# Design review: a minibinder against DgyrCDS9765

The surface that the binder covers on DgyrCDS9765, a protein from Dimorphilus gyrociliatus, is mostly helical. Leucine, isoleucine, valine and aromatic side chains give it a nonpolar character, alongside polar and charged residues, a connecting loop and both ends of the chain. The sequence used here may be one domain of the protein.

Target sequence: MAGLSDETLTEIFGNLDKDNSGKLEKSEIRSLVEKVVSAHGSQLETEEQRAKEVEFLMAKFDISGDGTITVQEFIEAYRQAKR

Starting design, a helical minibinder of 72 residues: SREFARELIELADRIEREGKEGDFEDRDKLLAAASKKASTEELAALIVARFVYRDNREFLRFFKSFVRENFQ

Modelled complex:
């Protein structure tokens, strides 16, 4: 079985959840997108395009639609994504 | 380490030659391999890249560049 374990995903989530609130906010997702863009994100050259990608990722991870991402949502989104 | 980075790049090159286009399983193999020494911050960026690049070739190009910059 390829991929990251639930334990590793939980560890990643815990490191991102700086307040230990149990939830990731949109600002943490934005920071990650900016790291990826700084390497090779030519299609994300404008802040408008980057904001659209952040919204795309929030929609993928925020299954409940409440504006934050729980650890269960984070793991489930990772597992369910095939495209 | 330079050896770790070289091993990851070789795995990515093999996947590019042999893998199916659009299959996240190939991306997940690379994330699992990177997890051996990568920090949680580095893995989080790789997870974002896993979703952001819809073309497997674009992901692999990003991955190799990321490895060269972060895993000497």
């Amino acid at each position: 079985m390829a991929g990251l374990s639930d334990e590793t995903l939980t560890e990643i989530f815990g490191n991102l959840d700086k307040d230990n609130s149990g939830k990731l906010e949109k600002s943490e997702i934005r920071s990650l997108v900016e790291k990826v863009v700084s390497a090779h994100g030519s299609q994300l050259e404008t802040e408008e395009q980057r904001a659209k990608e952040v919204e795309f990722l929030m929609a993928k991870f925020d299954i409940s639609g409440d504006g934050t991402i729980t650890v269960q949502e984070f793991i489930e989104a990772y597992r369910q994504a095939k495209r | 380490s330079r050896e770790f980075a070289r091993e990851l790049i070789e795995l990515a090159d093999r996947i590019e030659r042999e893998g199916k286009e659009g299959d996240f399983e190939d991306r997940d193999k690379l994330l699992a391999a990177a997890s051996k020494k990568a920090s949680t911050e580095e893995l989080a960026a790789l997870i974002v890249a896993r979703f952001v690049y819809r073309d497997n070739r674009e992901f692999l190009r990003f991955f190799k560049s990321f490895v060269r910059e972060n895993f000497q």

All structures and binding outcomes here are computed estimates that await experimental confirmation. Each variant adds one mutation to the incumbent, the best design so far, and that mutation is carried forward only if predicted binding improves.

## Binder helix 3 and the target's helical face

Thr40Pro appears inconsequential for predicted binding, so the starting design remains the incumbent. At the beginning of binder helix 3, threonine rests against target Glu11, Ile12 and Asn15 and hydrogen-bonds to that asparagine. Proline keeps all three neighbours but has no hydroxyl for the bond. It often suits the first turn of a helix, which may offset the loss.

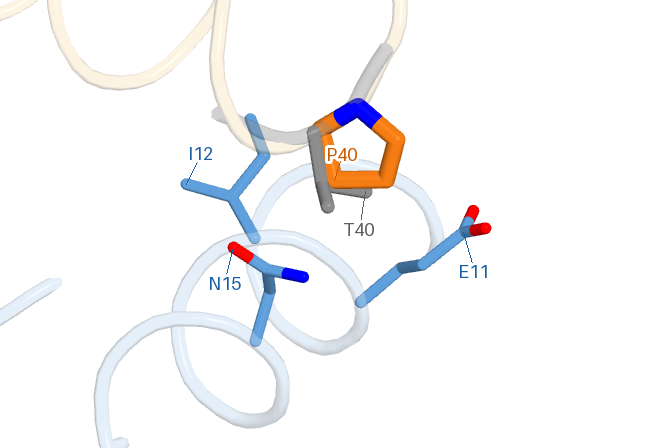
Binder Thr40Pro, with the old side chain in gray, the new one in orange, and target Glu11, Ile12 and Asn15 in blue. Each close-up shows one of several predicted models, with close polar atoms joined by dashes; the text goes by what most predictions agree on, which may be fewer bonds.

Benchmarked against the incumbent, the Ile47Gln variant ranks far lower for predicted binding. The isoleucine, midway along helix 3, nestles among target Leu4, Ile12 and Tyr78. The glutamine variant cannot be placed reliably on the target, so its contacts are unknown. A likely cause is the cost of burying a polar amide among largely nonpolar side chains.

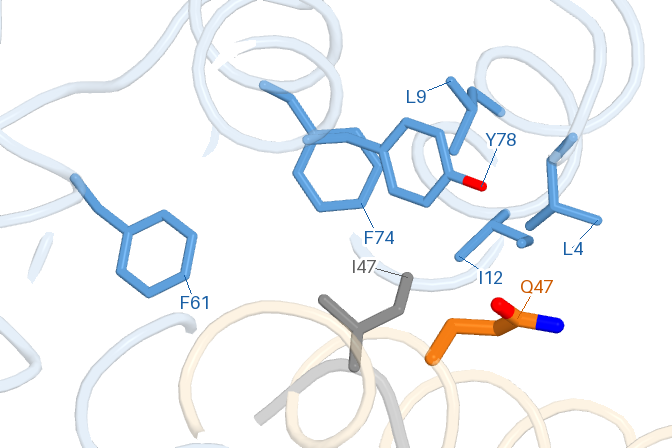
Binder Ile47Gln with target Leu4, Leu9, Ile12, Phe61, Phe74 and Tyr78.

Of the two, the incumbent and the Ala45Val variant, the better predicted binder is the variant, which becomes the new incumbent. Alanine on helix 3 only grazes target Val36, whereas valine lies against both target Lys35 and Val36. Its two extra methyl groups plausibly fill spare room there. Elsewhere, binder Tyr53 gains contact with target Gln43, and binder Thr40 loses its hydrogen bond to target Asn15.

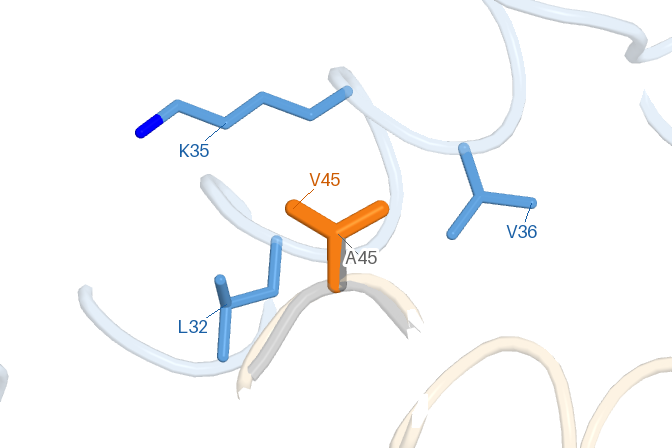
Binder Ala45Val beside target Leu32, Lys35 and Val36.

Modelled binding after Val45Asp moves downward from the incumbent. Aspartate trades valine's packing against target Lys35 and Val36 for a salt bridge to the lysine, and binder Ala49 and Tyr53 also lose contact with target Val36. The charge pair seems a poor substitute for nonpolar cover of this patch, and valine stays.

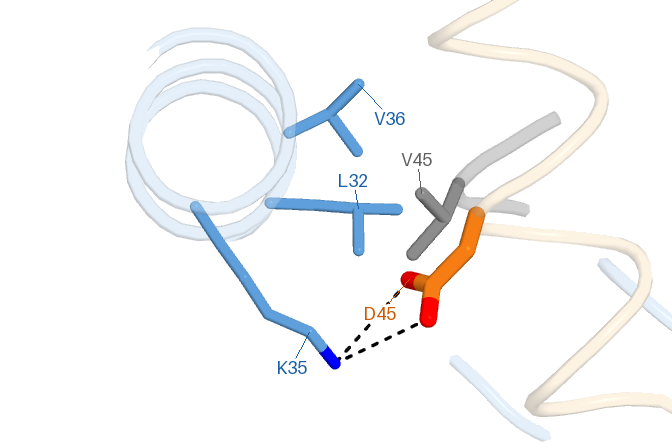
Binder Val45Asp with target Leu32, Lys35 and Val36.

With Glu41Met, predicted target engagement is comparable to the incumbent's. The glutamate, early in helix 3, only brushes target Asn15, while methionine reaches target Leu16 and Lys35. The added packing brings no evident benefit, perhaps because it means immobilizing a flexible side chain and removing a negative charge near that lysine.

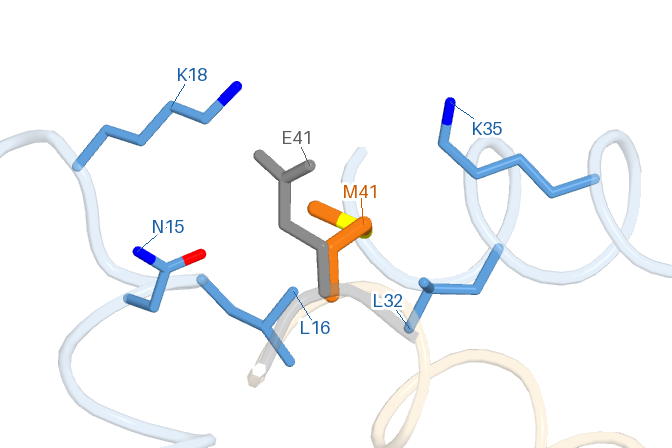
Binder Glu41Met among target Asn15, Leu16, Lys18, Leu32 and Lys35.

## The flanking binder helices

Phe66Leu appears to make no difference to computed binding. The ring on helix 4 makes glancing contact with target Ala39, and the smaller leucine has no lasting contact with the target. Binder Val45 and Ala49 lose their packing against target Val36 as well, and the contacts do not explain why this goes unpenalized.

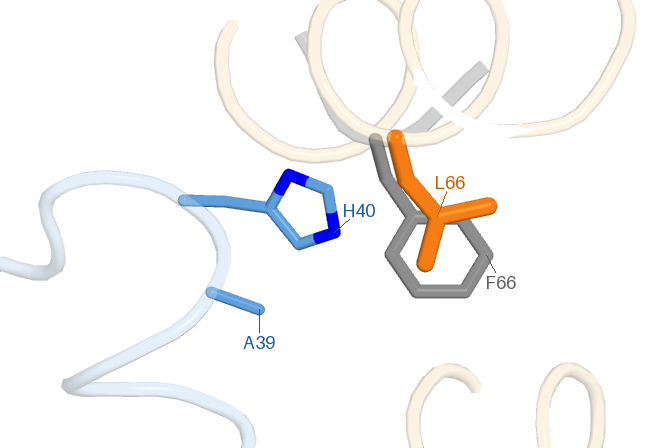
Binder Phe66Leu near target Ala39 and His40.

Set against the incumbent, the Leu31Gln variant ranks lower for predicted binding. Either side chain on helix 2 touches target Leu4, but an amide is probably a poorer partner for that hydrocarbon. Binder Ile47 also loses target Ile12 and Phe74, and binder Arg50 loses its hydrogen bond to the backbone of target Tyr78. A new salt bridge from binder Arg54 to target Glu53 apparently does not compensate.

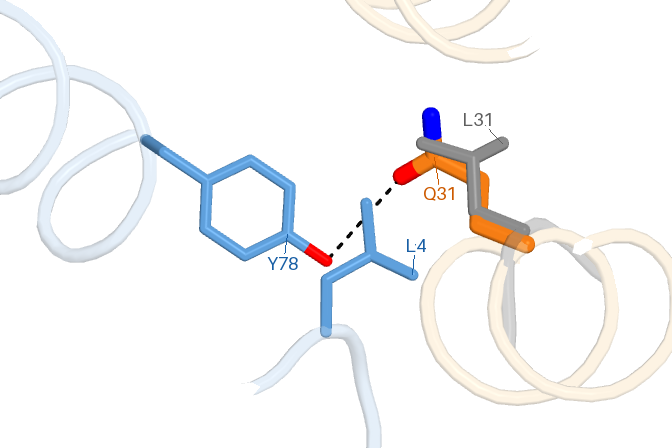
Binder Leu31Gln with target Leu4 and Tyr78.

## The middle and far end of binder helix 3

Between the incumbent and the Arg50Ile variant, neither is predicted to bind better. Arginine lies along target Tyr78 and hydrogen-bonds to its backbone, while the shorter isoleucine scarcely reaches it. Binder Phe24 and Asp28 gain packing against the same tyrosine, which may make up for the missing arginine.

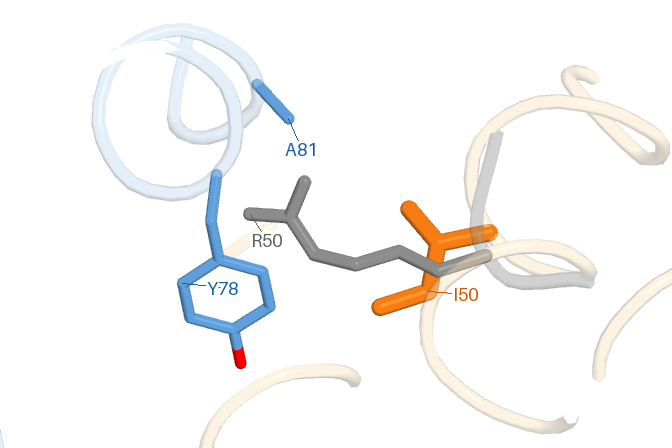
Binder Arg50Ile beside target Tyr78 and Ala81.

Per the model, Val52Asn moves binding below that of the incumbent. Valine, at the end of helix 3, contacts target Glu53 and makes a backbone hydrogen bond to target Gln43. Asparagine instead sits against target Val36 and Leu57, whose side chains offer its amide no hydrogen bonds. That mismatch may unsettle the helix, since binder Val45, Ile47 and Val48 each lose nonpolar contact.

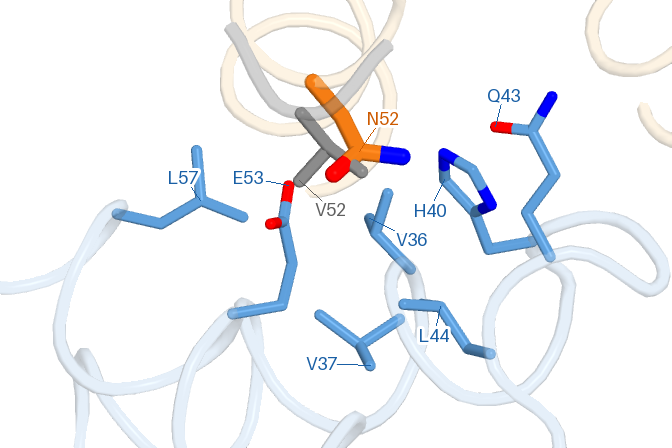
Binder Val52Asn among target Val36, Gln43, Leu44, Glu53 and Leu57.

The predicted effect of Val45Met is reduced target engagement relative to the incumbent. Methionine meets target Lys35 and Val36 just as valine does, but binder Ala49 parts from target Val36 and binder Arg61 from target His40. Taken with alanine and aspartate, this suggests that the site prefers a compact nonpolar group, with methionine too long or flexible to fit as well.

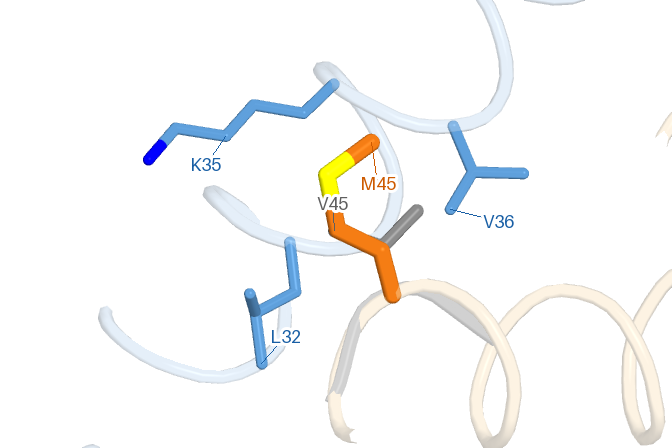
Binder Val45Met with target Leu32, Lys35 and Val36.

## The rim around target Ala39 and the chain ends

Ser65Asp appears neutral for predicted binding. Serine on helix 4 lightly touches target Ala39, and aspartate forms a hydrogen bond to target His40. At the rim, such a bond may do little more than replace bonds to water.

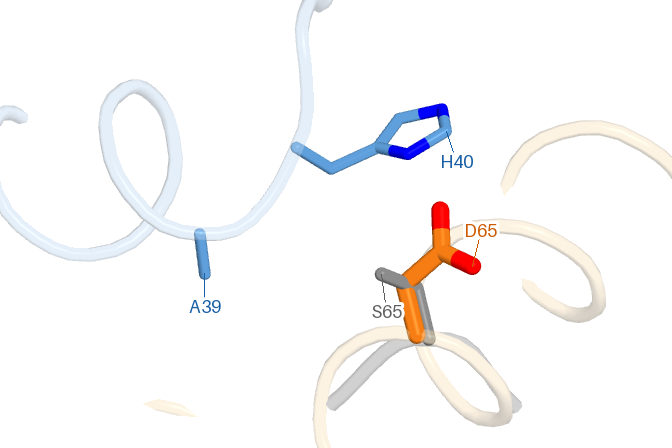
Binder Ser65Asp beside target Ala39 and His40.

Compared with the incumbent, the Glu25Gln variant ranks about equally for computed binding. Both side chains on helix 2 just skim target Ala2, and the other contacts are unchanged. The negative charge seems dispensable at so peripheral a position.

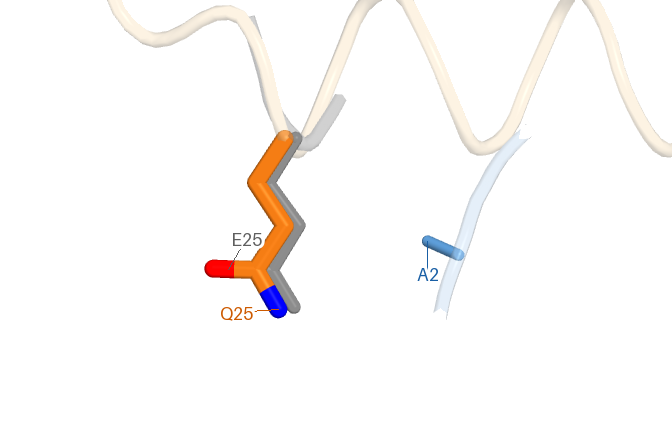
Binder Glu25Gln near target Ala2.

Of the incumbent and the Arg61Ser variant, neither emerges as the better predicted binder. Arginine on helix 4 leans against target His40, whereas serine hydrogen-bonds to it, and binder Thr40 regains its bond to target Asn15. The exchange of packing for polar contacts looks roughly even.

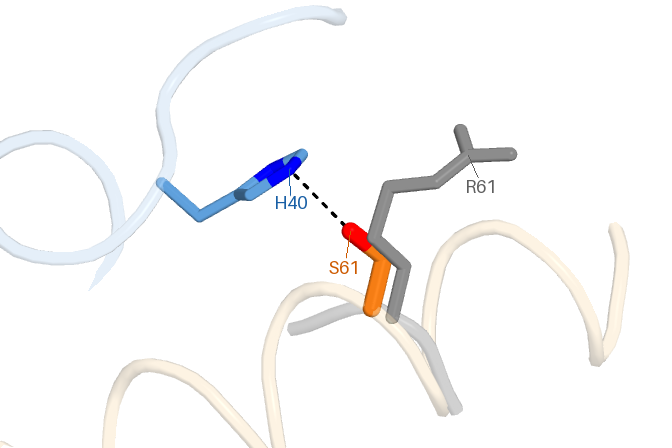
Binder Arg61Ser with target His40.

After Ser65Trp, modelled binding falls relative to the incumbent. Serine's slight contact with target Ala39 goes, and the much larger indole finds no stable partner on the target. Despite some gains elsewhere, binder Val45 loses target Lys35, and binder Ile47 loses target Ile12 and Phe74. Since aspartate is tolerated here, bulk that shifts the binder's seating is a plausible cause.

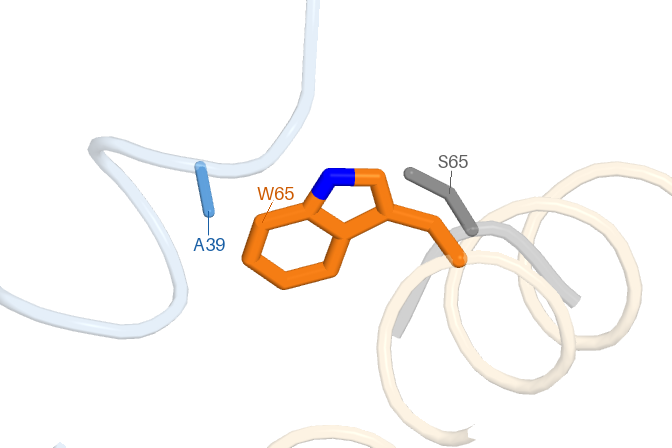
Binder Ser65Trp near target Ala39.

With Glu69Gln, predicted target engagement improves, and this variant becomes the incumbent, retaining Val45. Glutamate on helix 4 hardly reaches target Ala39. Glutamine settles against it and hydrogen-bonds to the backbone of target Ser38. An amide can donate a hydrogen bond to a backbone carbonyl, which a carboxylate cannot, and this may explain the gain. Nearby, binder Glu58 gains hydrogen bonds to target His40 and Ser42, and binder Tyr53 gains packing against that histidine.

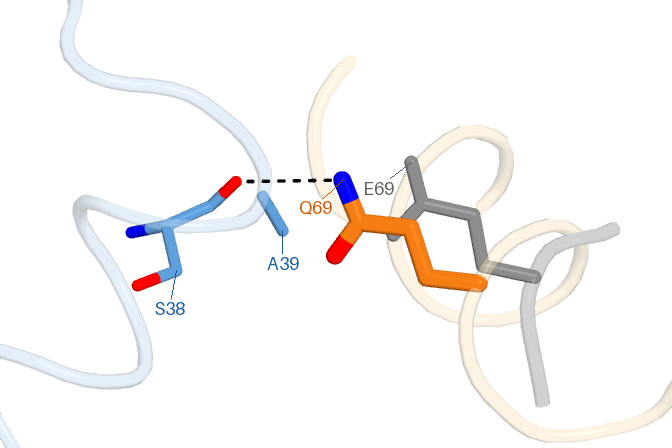
Binder Glu69Gln beside target Ser38 and Ala39.

Phe24Trp appears detrimental to predicted binding. Both rings on helix 2 contact target Ala81 and Lys82, so the larger one finds no new partner. Across the interface, binder Glu58 loses its bonds to target His40 and Ser42, and binder Tyr53 loses its packing against the histidine. The indole may tilt the binder away from that loop.

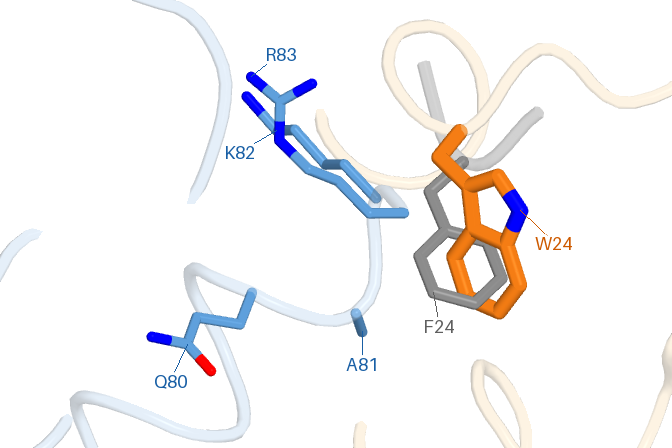
Binder Phe24Trp with target Gln80, Ala81, Lys82 and Arg83.

## The start of binder helix 3

Benchmarked against the incumbent, which now carries Val45 and Gln69, the Thr40Pro variant ranks higher for predicted binding and is kept. Proline again preserves the packing against target Glu11, Ile12 and Asn15. Unlike in the starting design, threonine here has no hydrogen bond to that asparagine to give up, so proline's rigidity may come at less cost. No new contact accounts for the improvement, which leaves this reading tentative.

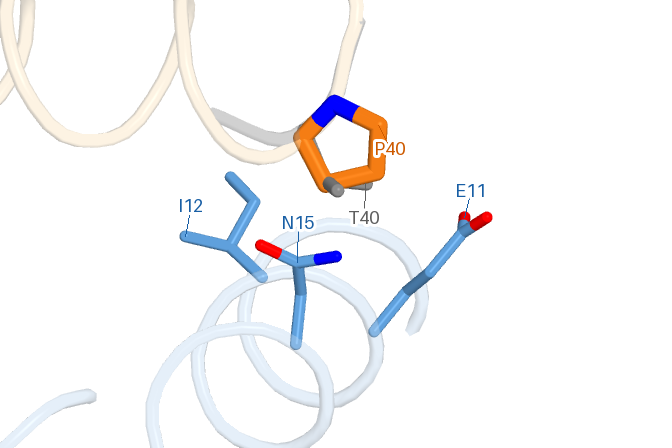
Binder Thr40Pro beside target Glu11, Ile12 and Asn15.

## The whole interface

The best design combines Ala45Val, Glu69Gln and Thr40Pro. It is predicted to bind far better than the starting design, and its interface is modelled with confidence.

Final sequence: SREFARELIELADRIEREGKEGDFEDRDKLLAAASKKASPEELAVLIVARFVYRDNREFLRFFKSFVRQNFQ

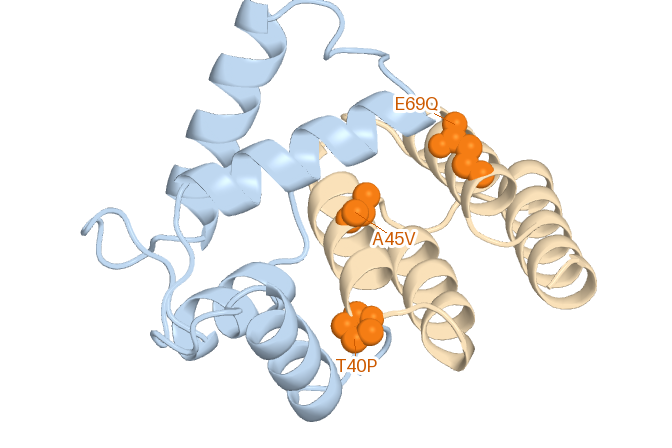
The whole final complex, with the target in pale blue, the binder in pale orange, and the side chains changed by Thr40Pro, Ala45Val and Glu69Gln as orange spheres.

The predictions favor a nonpolar face on binder helix 3 as the centre of the interface. Binder Ile47 sits among target Leu4, Ile12, Phe74 and Tyr78, supported by binder Leu31 from helix 2. Valine is the preferred residue among those tried at binder positions 45 and 52. Binder Ala44, Val48, Phe51, Tyr53 and Phe62 add further packing, though no variant tests them.

Around that centre, the predictions favor proline at binder position 40, at least alongside the other two mutations, and a neutral hydrogen-bond donor such as glutamine at position 69, facing the backbone of target Ser38. Binder positions 25, 41, 50, 61 and 66 each tolerate the one replacement tried, and position 65 accepts aspartate, all without predicted gain.

The computed results argue against polar replacements at binder positions 31, 45, 52 and above all 47, even where a salt bridge is on offer, as at 45. They also disfavor extra bulk in the form of methionine at 45 or tryptophan at 24 or 65. In these models, the target is best served by closely fitting nonpolar side chains at the centre, with hydrogen-bonding groups kept to the rim.